Interviewer: The target is an Hpt domain-containing protein from Eubacteriales, possibly just one domain of it: MSLYKFYRAIDGDFEAACRRFYNENMLQKFLIRFLDEPCCAELNDALGRHDRDAAIKAVHTLTGQARSFGFIRLEKKSAALLQALRGNRDEEITELRYEVTAEYIGIVQAIRSLASELGIFM

The starting binder is a nanobody of 118 residues: QVQLVQSGGGLVQAGGSLRLSCAASVRISGNYFVGWYRQAPGKQRELVADILTPRLIDYADSGKGRFTISRDNAKNTVYLQMNRLKPEDTAVYYCHAQSFPDPDDSAWGQGTQVTVSS

Computed backbone of the complex, before any changes:
């Protein structure tokens, strides 16, 4: 089943996601909608221009989205980045930025594969 | 928190048409999944059609080709146009909306009876 394979691929919490969304059809549509969410791009833009307040806002949003979808690794890494930003811990921020971005890219690639299996071409 | 008020429905002869309306208390474009469901006596509530964006629309087989879901952003309302109605379409119809960022921000409409006489 396509959603099961997706959640296995990202080491996500499929059961938690199923409890949050009314049905699998809704979850599939919201996952595809996630491809259009700007918060990871906004986070990296804010960090590049050293705007800590904008980075905190973006990563706080990303953490909430990760929790809603059951993206366990993204939630953990983005929550850690949020705390590092609030604490001005620059070496942690640099490392965690890379980890968050890598996890996000992996999730996006997995969502594109799910969409392809469902016949939804972006 | 979203609130939904339904209108439309009623008694119609087989082959006729009805348009159901679901008006929302908040702006629902793009960030709310909106679905129409129906429940006939003694049966479980079943999906009829749903919409998230104009490009993300699905129909259940029972109404495919006869039913059209649409959204009017200016009126903050989702519609279900039902054509070529059959006695088997007789049910109470419900709309449901659920927000993407806050799954607890959800609601059902009050229900609308549709009766199709043969």
């Amino acid at each position: 089943m396509s959603l099961y394979k997706f959640y296995r691929a990202i080491d996500g919490d499929f059961e938690a996601a199923c409890r949050r969304f009314y049905n699998e059809n809704m979850l599939q549509k919201f996952l595809i909608r996630f491809l259009d969410e700007p918060c990871c791009a906004e986070l990296n833009d804010a960090l590049g221009r050293h705007d800590r307040d904008a980075a905190i806002k973006a990563v706080h949003t990303l953490t909430g989205q990760a929790r809603s979808f059951g993206f366990i690794r993204l939630e953990k890494k983005s929550a850690a980045l949020l705390q590092a930003l609030r604490g001005n811990r620059d070496e942690e921020i640099t490392e965690l930025r890379y980890e968050v971005t890598a996890e996000y890219i992996g999730i996006v690639q997995a969502i594109r594969s799910l969409a392809s299996e469902l016949g939804i071409f972006m | 928190q979203v609130q939904l008020v339904q209108s439309g429905g009623g008694l119609v002869q087989a082959g006729g048409s009805l348009r159901l309306s679901c008006a929302a208390s908040v702006r629902i474009s793009g960030n709310y999944f909106v679905g129409w469901y129906r429940q006939a006596p003694g049966k479980q509530r079943e999906l009829v059609a749903d919409i998230l964006t104009p490009r993300l629309i699905d129909y259940a087989d029972s109404g495919k080709g006869r039913f059209t879901i649409s959204r009017d952003n200016a009126k903050n309302t989702v519609y279900l146009q039902m054509n070529r109605l059959k006695p088997e379409d007789t049910a109470v119809y419900y709309c449901h909306a659920q927000s993407f960022p806050d799954p607890d921000d959800s609601a059902w409409g009050q229900g609308t009876q549709v009766t199709v006489s043969s």

Which site are we discussing?

Designer: A mostly helical surface spanning much of the target's R20 to E37, plus Q65, S68, F69, I120 and F121. Numbering runs sequentially along each chain, without an antibody scheme. All structures and binding effects here are computed, not measured. The starting binder, our first parent, has no reliably predicted position on the target.

Interviewer: The first mutant is F33W+D50S, in CDR1 and CDR2, where neither old residue has contacts we can trust. Is it expected to enhance or reduce affinity?

Designer: It is expected to reduce it, so the parent stays. The mutant cannot be placed reliably either, which leaves no contacts to explain the result and no way to separate the edits.

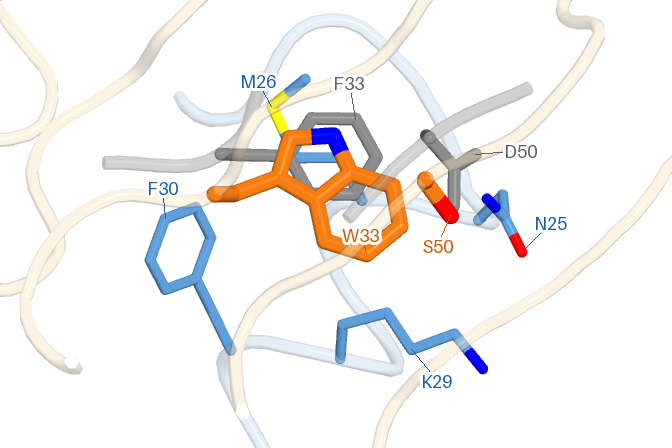
F33W+D50S with target N25, M26, K29 and F30; close-ups show old side chains in gray, new ones in orange and target residues in blue. Only one of the repeated predictions is pictured each time, with dashes for its possible hydrogen bonds; the description keeps to bonds found in a majority of the models.

Interviewer: Q98V changes a CDR3 glutamine, also without known contacts. How does binding compare with the parent's?

Designer: Predicted binding is much better, and this becomes the parent. The binder now takes a definite position, with V98 against target Y22, M26 and F30. A compact, nonpolar side chain probably suits that hydrophobic patch better than glutamine, whose amide needs hydrogen-bond partners when buried.

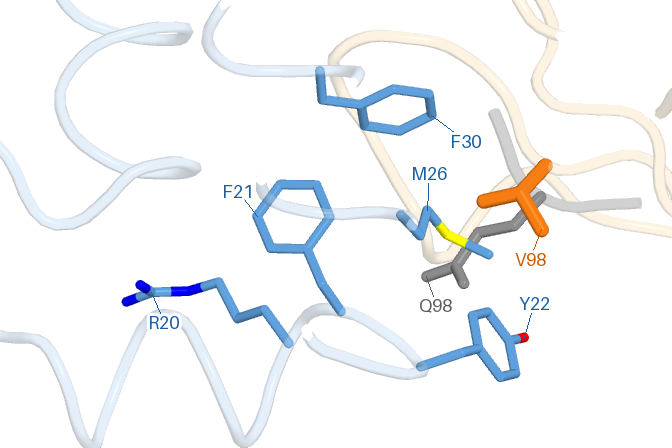
Q98V with target R20, F21, Y22, M26 and F30.

Interviewer: G30D replaces a CDR1 glycine whose backbone hydrogen-bonds to target R33. Is this mutant worse at binding?

Designer: No, the two are predicted to be comparable, and the parent stays. Aspartate keeps the backbone bond but forms no salt bridge with the arginine, so its charge seems to add little.

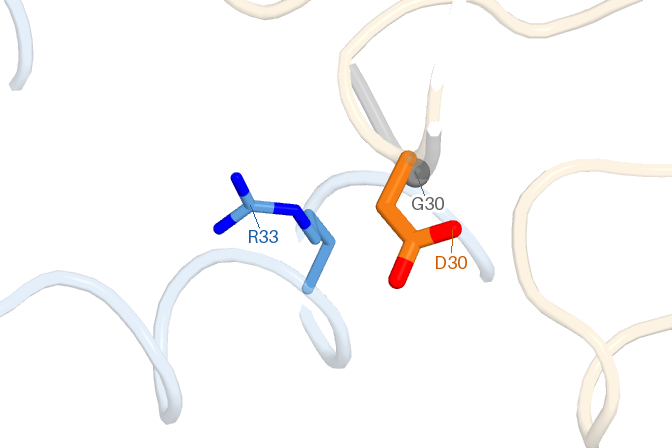
G30D with target R33.

Interviewer: G30L+H96Y changes that same glycine and a CDR3 histidine resting against target Y22. What happens to the strength of the complex?

Designer: The prediction is a weaker complex, so neither edit is kept. L30 only grazes target R33, without the backbone bond, and Y96 leaves Y22 and just brushes target K29. Binder F33 shifts from target M26 toward R33, while binder D50 loses its hydrogen bond to N25 and L52 its contact with K29. The interface appears to slip, though either edit could be responsible.

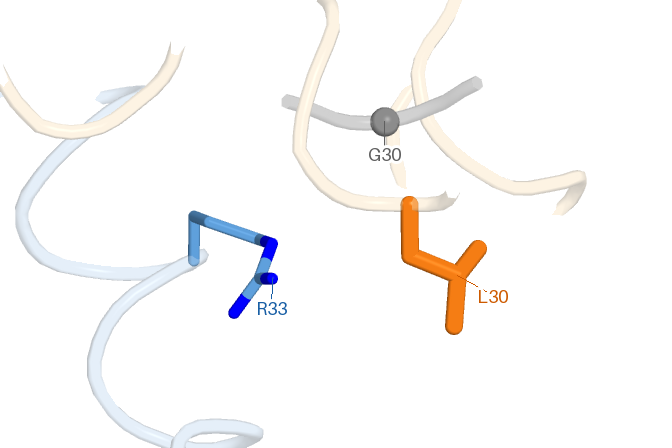
G30L with target R33.

Interviewer: In the parent, F33 lies against target M26, K29 and F30, and S106 in CDR3 hydrogen-bonds to target Y22. Would you classify F33I+S106I as enhancing, reducing or neutral?

Designer: Affinity-reducing, by prediction, and it is dropped. I33 keeps the same neighbors, but I106 can only lean on Y22, having no side-chain hydroxyl. Binder D58 picks up target N25, while D50 loses its bond to it and L52 leaves target F30. The missing hydrogen bonds may matter, but the edits are not separated.

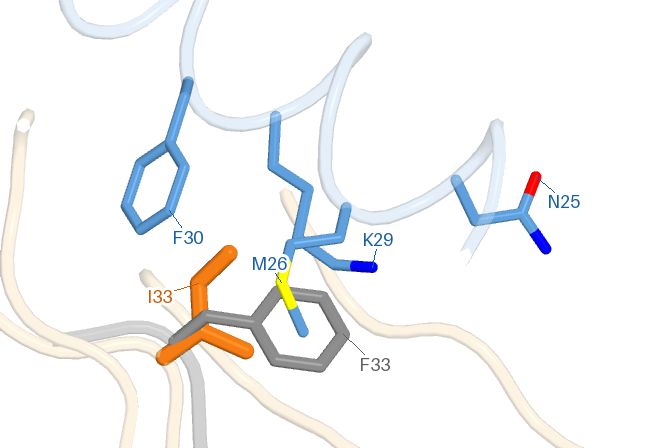
F33I with target N25, M26, K29 and F30.

Interviewer: F33L+L52V changes that phenylalanine and a CDR2 leucine touching target K29, F30 and R33. Explain what it does to binding.

Designer: It impairs predicted binding, so the parent stands. L33 trades target M26 for R33, and V52 reaches only K29. Binder D50 settles against K29, but the hydrogen bonds from binder N31 to R33 and D50 to N25 go, as does binder L56's contact with K29. The smaller side chains may leave the interface underfilled.

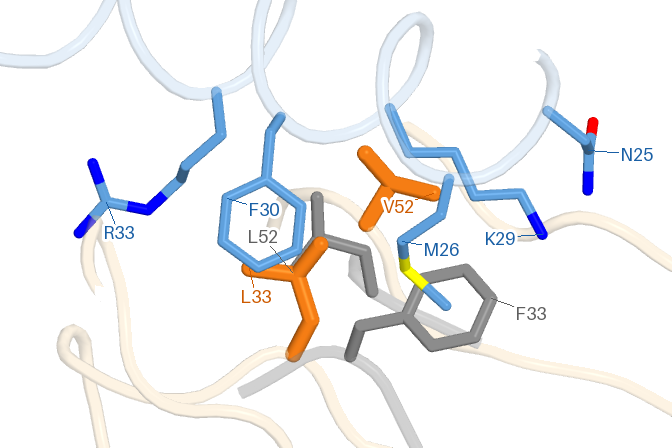
F33L+L52V with target N25, M26, K29, F30 and R33.

Interviewer: G30L+F100Y changes the glycine bonded to target R33 and a CDR3 phenylalanine nestled among target F30, R33, F34, E37 and F69. Should affinity rise or fall?

Designer: Neither is expected, and the parent stays. L30 again only grazes R33, while Y100 keeps the ring's neighbors except F34. Both edits seem tolerated, which casts suspicion on H96Y in the earlier pair, unless the effects here cancel.

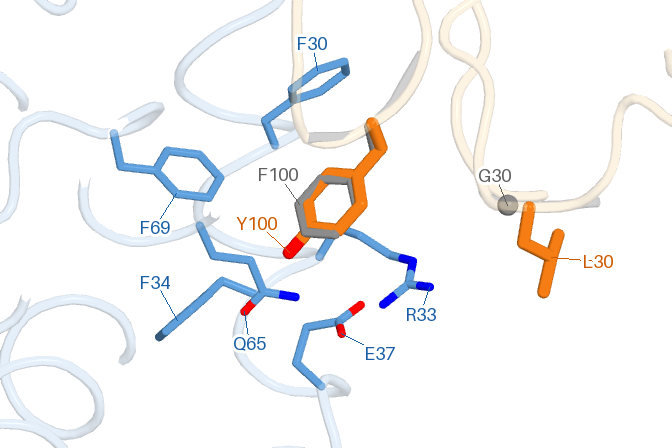
G30L+F100Y with target F30, R33, F34, E37, Q65 and F69.

Interviewer: Binder D50 hydrogen-bonds to target N25 and forms a salt bridge with K29. After D50W, how does binding compare?

Designer: It is predicted to be much worse, and the edit is discarded. The mutant has no dependable position on the target. Tryptophan removes the charge that pairs with the lysine and adds considerable bulk, and either could be the cause.

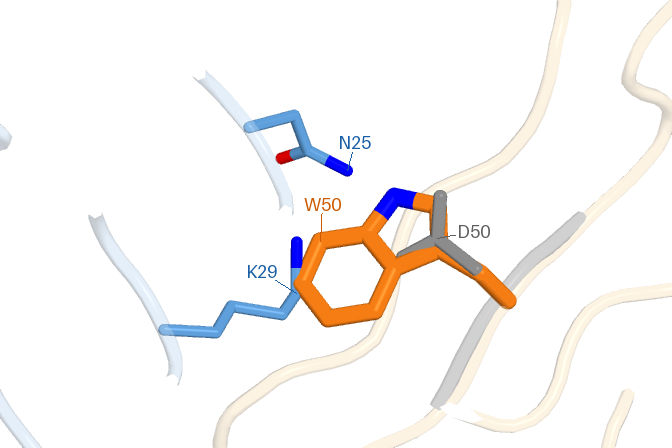
D50W laid onto the parent's pose, with target N25 and K29.

Interviewer: F100L replaces the ring sitting among target F30, R33, F34, E37 and F69. Is this mutant worse at binding?

Designer: Yes, it is predicted to be worse, so F100 stays. Leucine retains F30 and F69 and finds target F21, but loses R33, F34 and E37. Binder V98 also comes off F30. Hydrophobicity alone seems insufficient without the reach of a broad, flat ring.

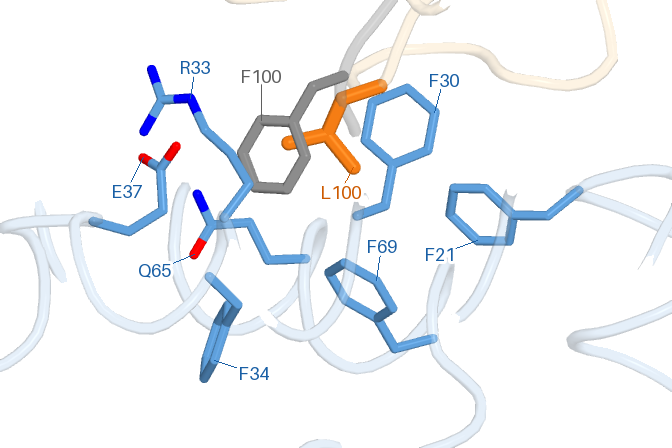
F100L with target F21, F30, R33, F34, E37, Q65 and F69.

Interviewer: F100R puts arginine among those same neighbors. What does that do to the complex?

Designer: It greatly weakens the modelled complex and is not kept. No reliable placement remains. Although target E37 could offer an opposite charge, the surrounding phenylalanines and target R33 probably make a poor home for a cation.

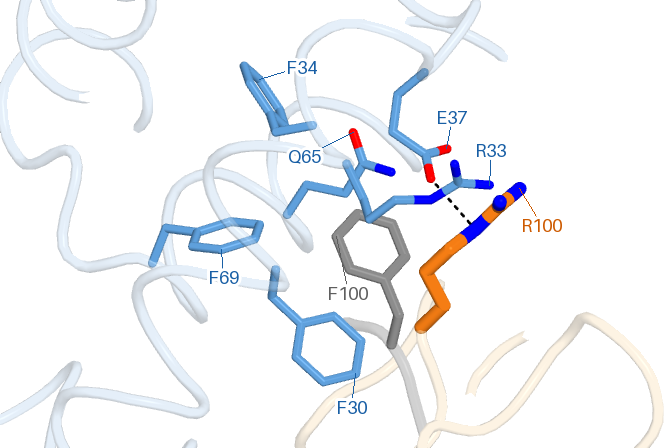
F100R with target F30, R33, F34, E37, Q65 and F69.

Interviewer: In CDR3, S99 only skims target F30, while P103 rests on target R20 and F21. How would you classify S99I+P103S?

Designer: As reducing predicted affinity, so the parent stays. Neither new residue holds a consistent contact. Binder G30 and F100 also lose their interactions with target R33, and V98 leaves F30. Proline may help shape the loop, but the bulkier isoleucine could equally be disturbing it.

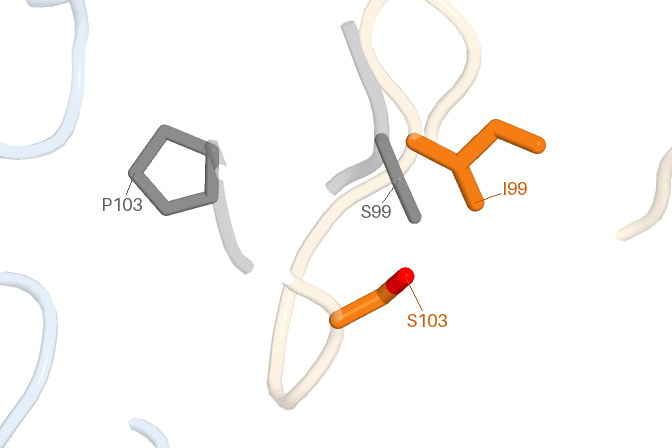
S99I+P103S, with the old binder laid onto the new pose and no target residue near enough to draw.

Interviewer: Now F33L alone, replacing the ring against target M26, K29 and F30. Explain its effect on binding.

Designer: It leaves predicted binding about the same, and the parent stays. Leucine keeps the same neighbors, so an aromatic ring seems optional here. That points to L52V, alone or in combination, as the trouble in F33L+L52V.

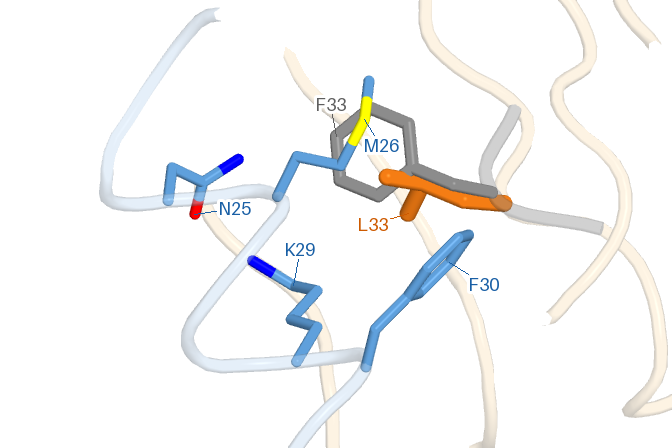
F33L with target N25, M26, K29 and F30.

Interviewer: D58W replaces a CDR2 aspartate that forms a salt bridge with target K29. Is it expected to raise or lower affinity?

Designer: It is expected to lower it sharply, so D58 stays. The binder can no longer be placed with confidence. As with D50W, the lysine loses an acidic partner, although crowding by tryptophan could also explain the result.

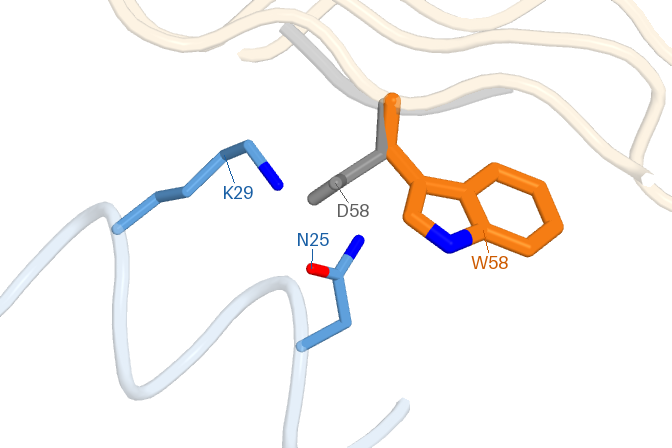
D58W laid onto the parent's pose, with target N25 and K29.

Interviewer: F100H puts a different ring in the spot lined by target F30, R33, F34, E37 and F69. How does it compare with the parent?

Designer: It binds much worse in the prediction and is dropped, with no trustworthy placement. Histidine is aromatic but smaller and more polar. Since tyrosine seems tolerated and leucine falls short, this spot probably needs both ring size and a largely nonpolar face.

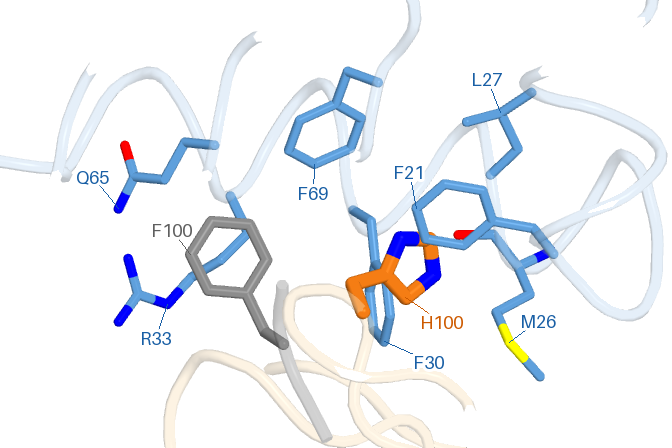
F100H laid onto the parent's pose, with target F21, M26, L27, F30, R33, Q65 and F69.

Interviewer: F33R changes the binder phenylalanine beside target M26, K29 and F30. Is this mutant worse at binding?

Designer: Yes, it is predicted to be much worse, and the parent stays. The new arginine still touches M26 and F30, but brings a positive charge close to target K29, and binder D50 loses its bond to N25. Repulsion between like charges is the likely reason.

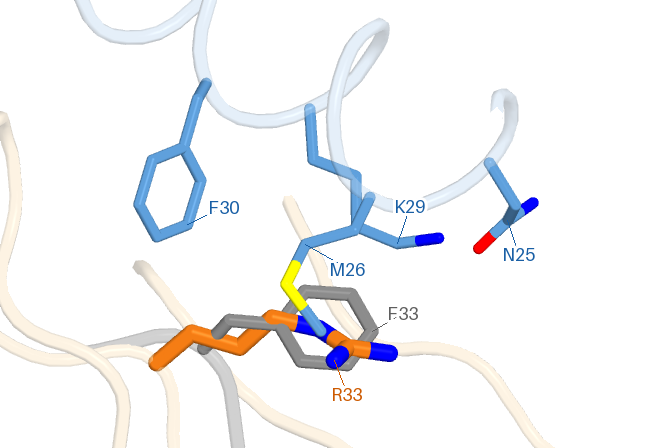
F33R with target N25, M26, K29 and F30.

Interviewer: G30N+S106N changes the glycine whose backbone bonds to target R33 and the serine bonded to target Y22. What does it do to the strength of the complex?

Designer: It strengthens the modelled complex, and both edits enter the parent. N30 keeps the backbone bond, and N106 still hydrogen-bonds to Y22. With the same partners as before, the contacts don't explain the gain, and neither edit can take the credit alone.

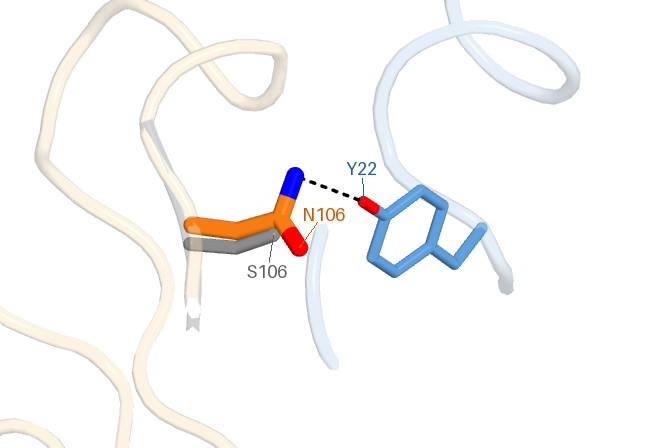
S106N with target Y22.

Interviewer: On this parent, F33W enlarges the ring against target M26, K29 and F30. Is it enhancing, reducing or neutral?

Designer: It is predicted to be affinity-enhancing and is carried forward. W33 keeps M26 and F30, gives up K29 and reaches target N23. Framework residues join in: binder Y37 hydrogen-bonds to N23, and L47 settles against target N25, as does D50. The larger ring probably seats this side of the binder more fully. The loss with F33W+D50S may therefore reflect D50S, or a parent that lacked the later edits.

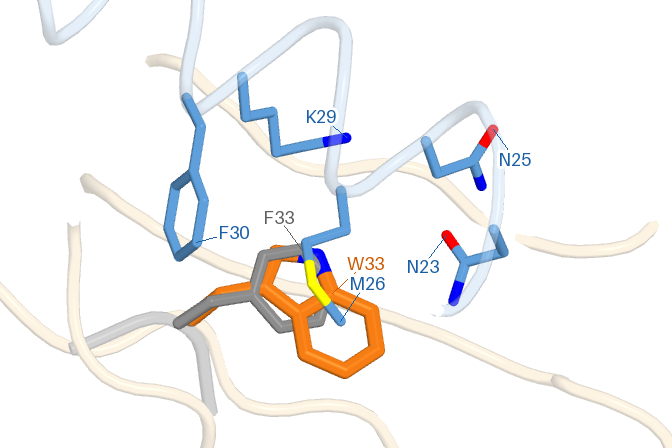
F33W with target N23, N25, M26, K29 and F30.

Interviewer: Which design comes out best overall?

Designer: The one carrying G30N+F33W+Q98V+S106N. It has a confidently modelled interface and much better predicted binding than the start. Its sequence is: QVQLVQSGGGLVQAGGSLRLSCAASVRISNNYWVGWYRQAPGKQRELVADILTPRLIDYADSGKGRFTISRDNAKNTVYLQMNRLKPEDTAVYYCHAVSFPDPDDNAWGQGTQVTVSS

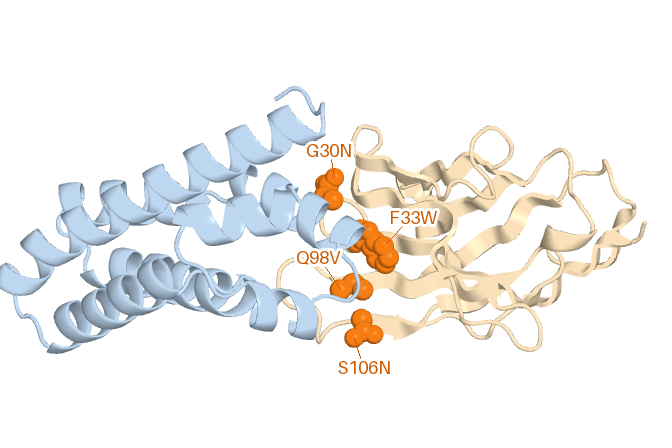
The whole final complex, with the target in pale blue, the binder in pale orange and side chains that differ from the start as orange spheres.

Interviewer: What does this target want from a binder?

Designer: The predictions favor nonpolar cover for the target's Y22, M26 and F30. Valine at binder position 98 brings the largest step forward. Position 33 accepts leucine and does best with tryptophan, while position 100 wants phenylalanine, or perhaps tyrosine, among target F30, R33 and F69.

Around that core, they favor aspartates at binder positions 50 and 58 to pair with target K29, and a polar side chain at 106 to hydrogen-bond to target Y22. Binder L52, H96 and P103 look worth keeping, though each changes only in a paired mutant. Binder position 30 seems permissive.

What they disfavor is positive charge at binder position 33, tryptophan in place of either aspartate, and a smaller or charged side chain at 100.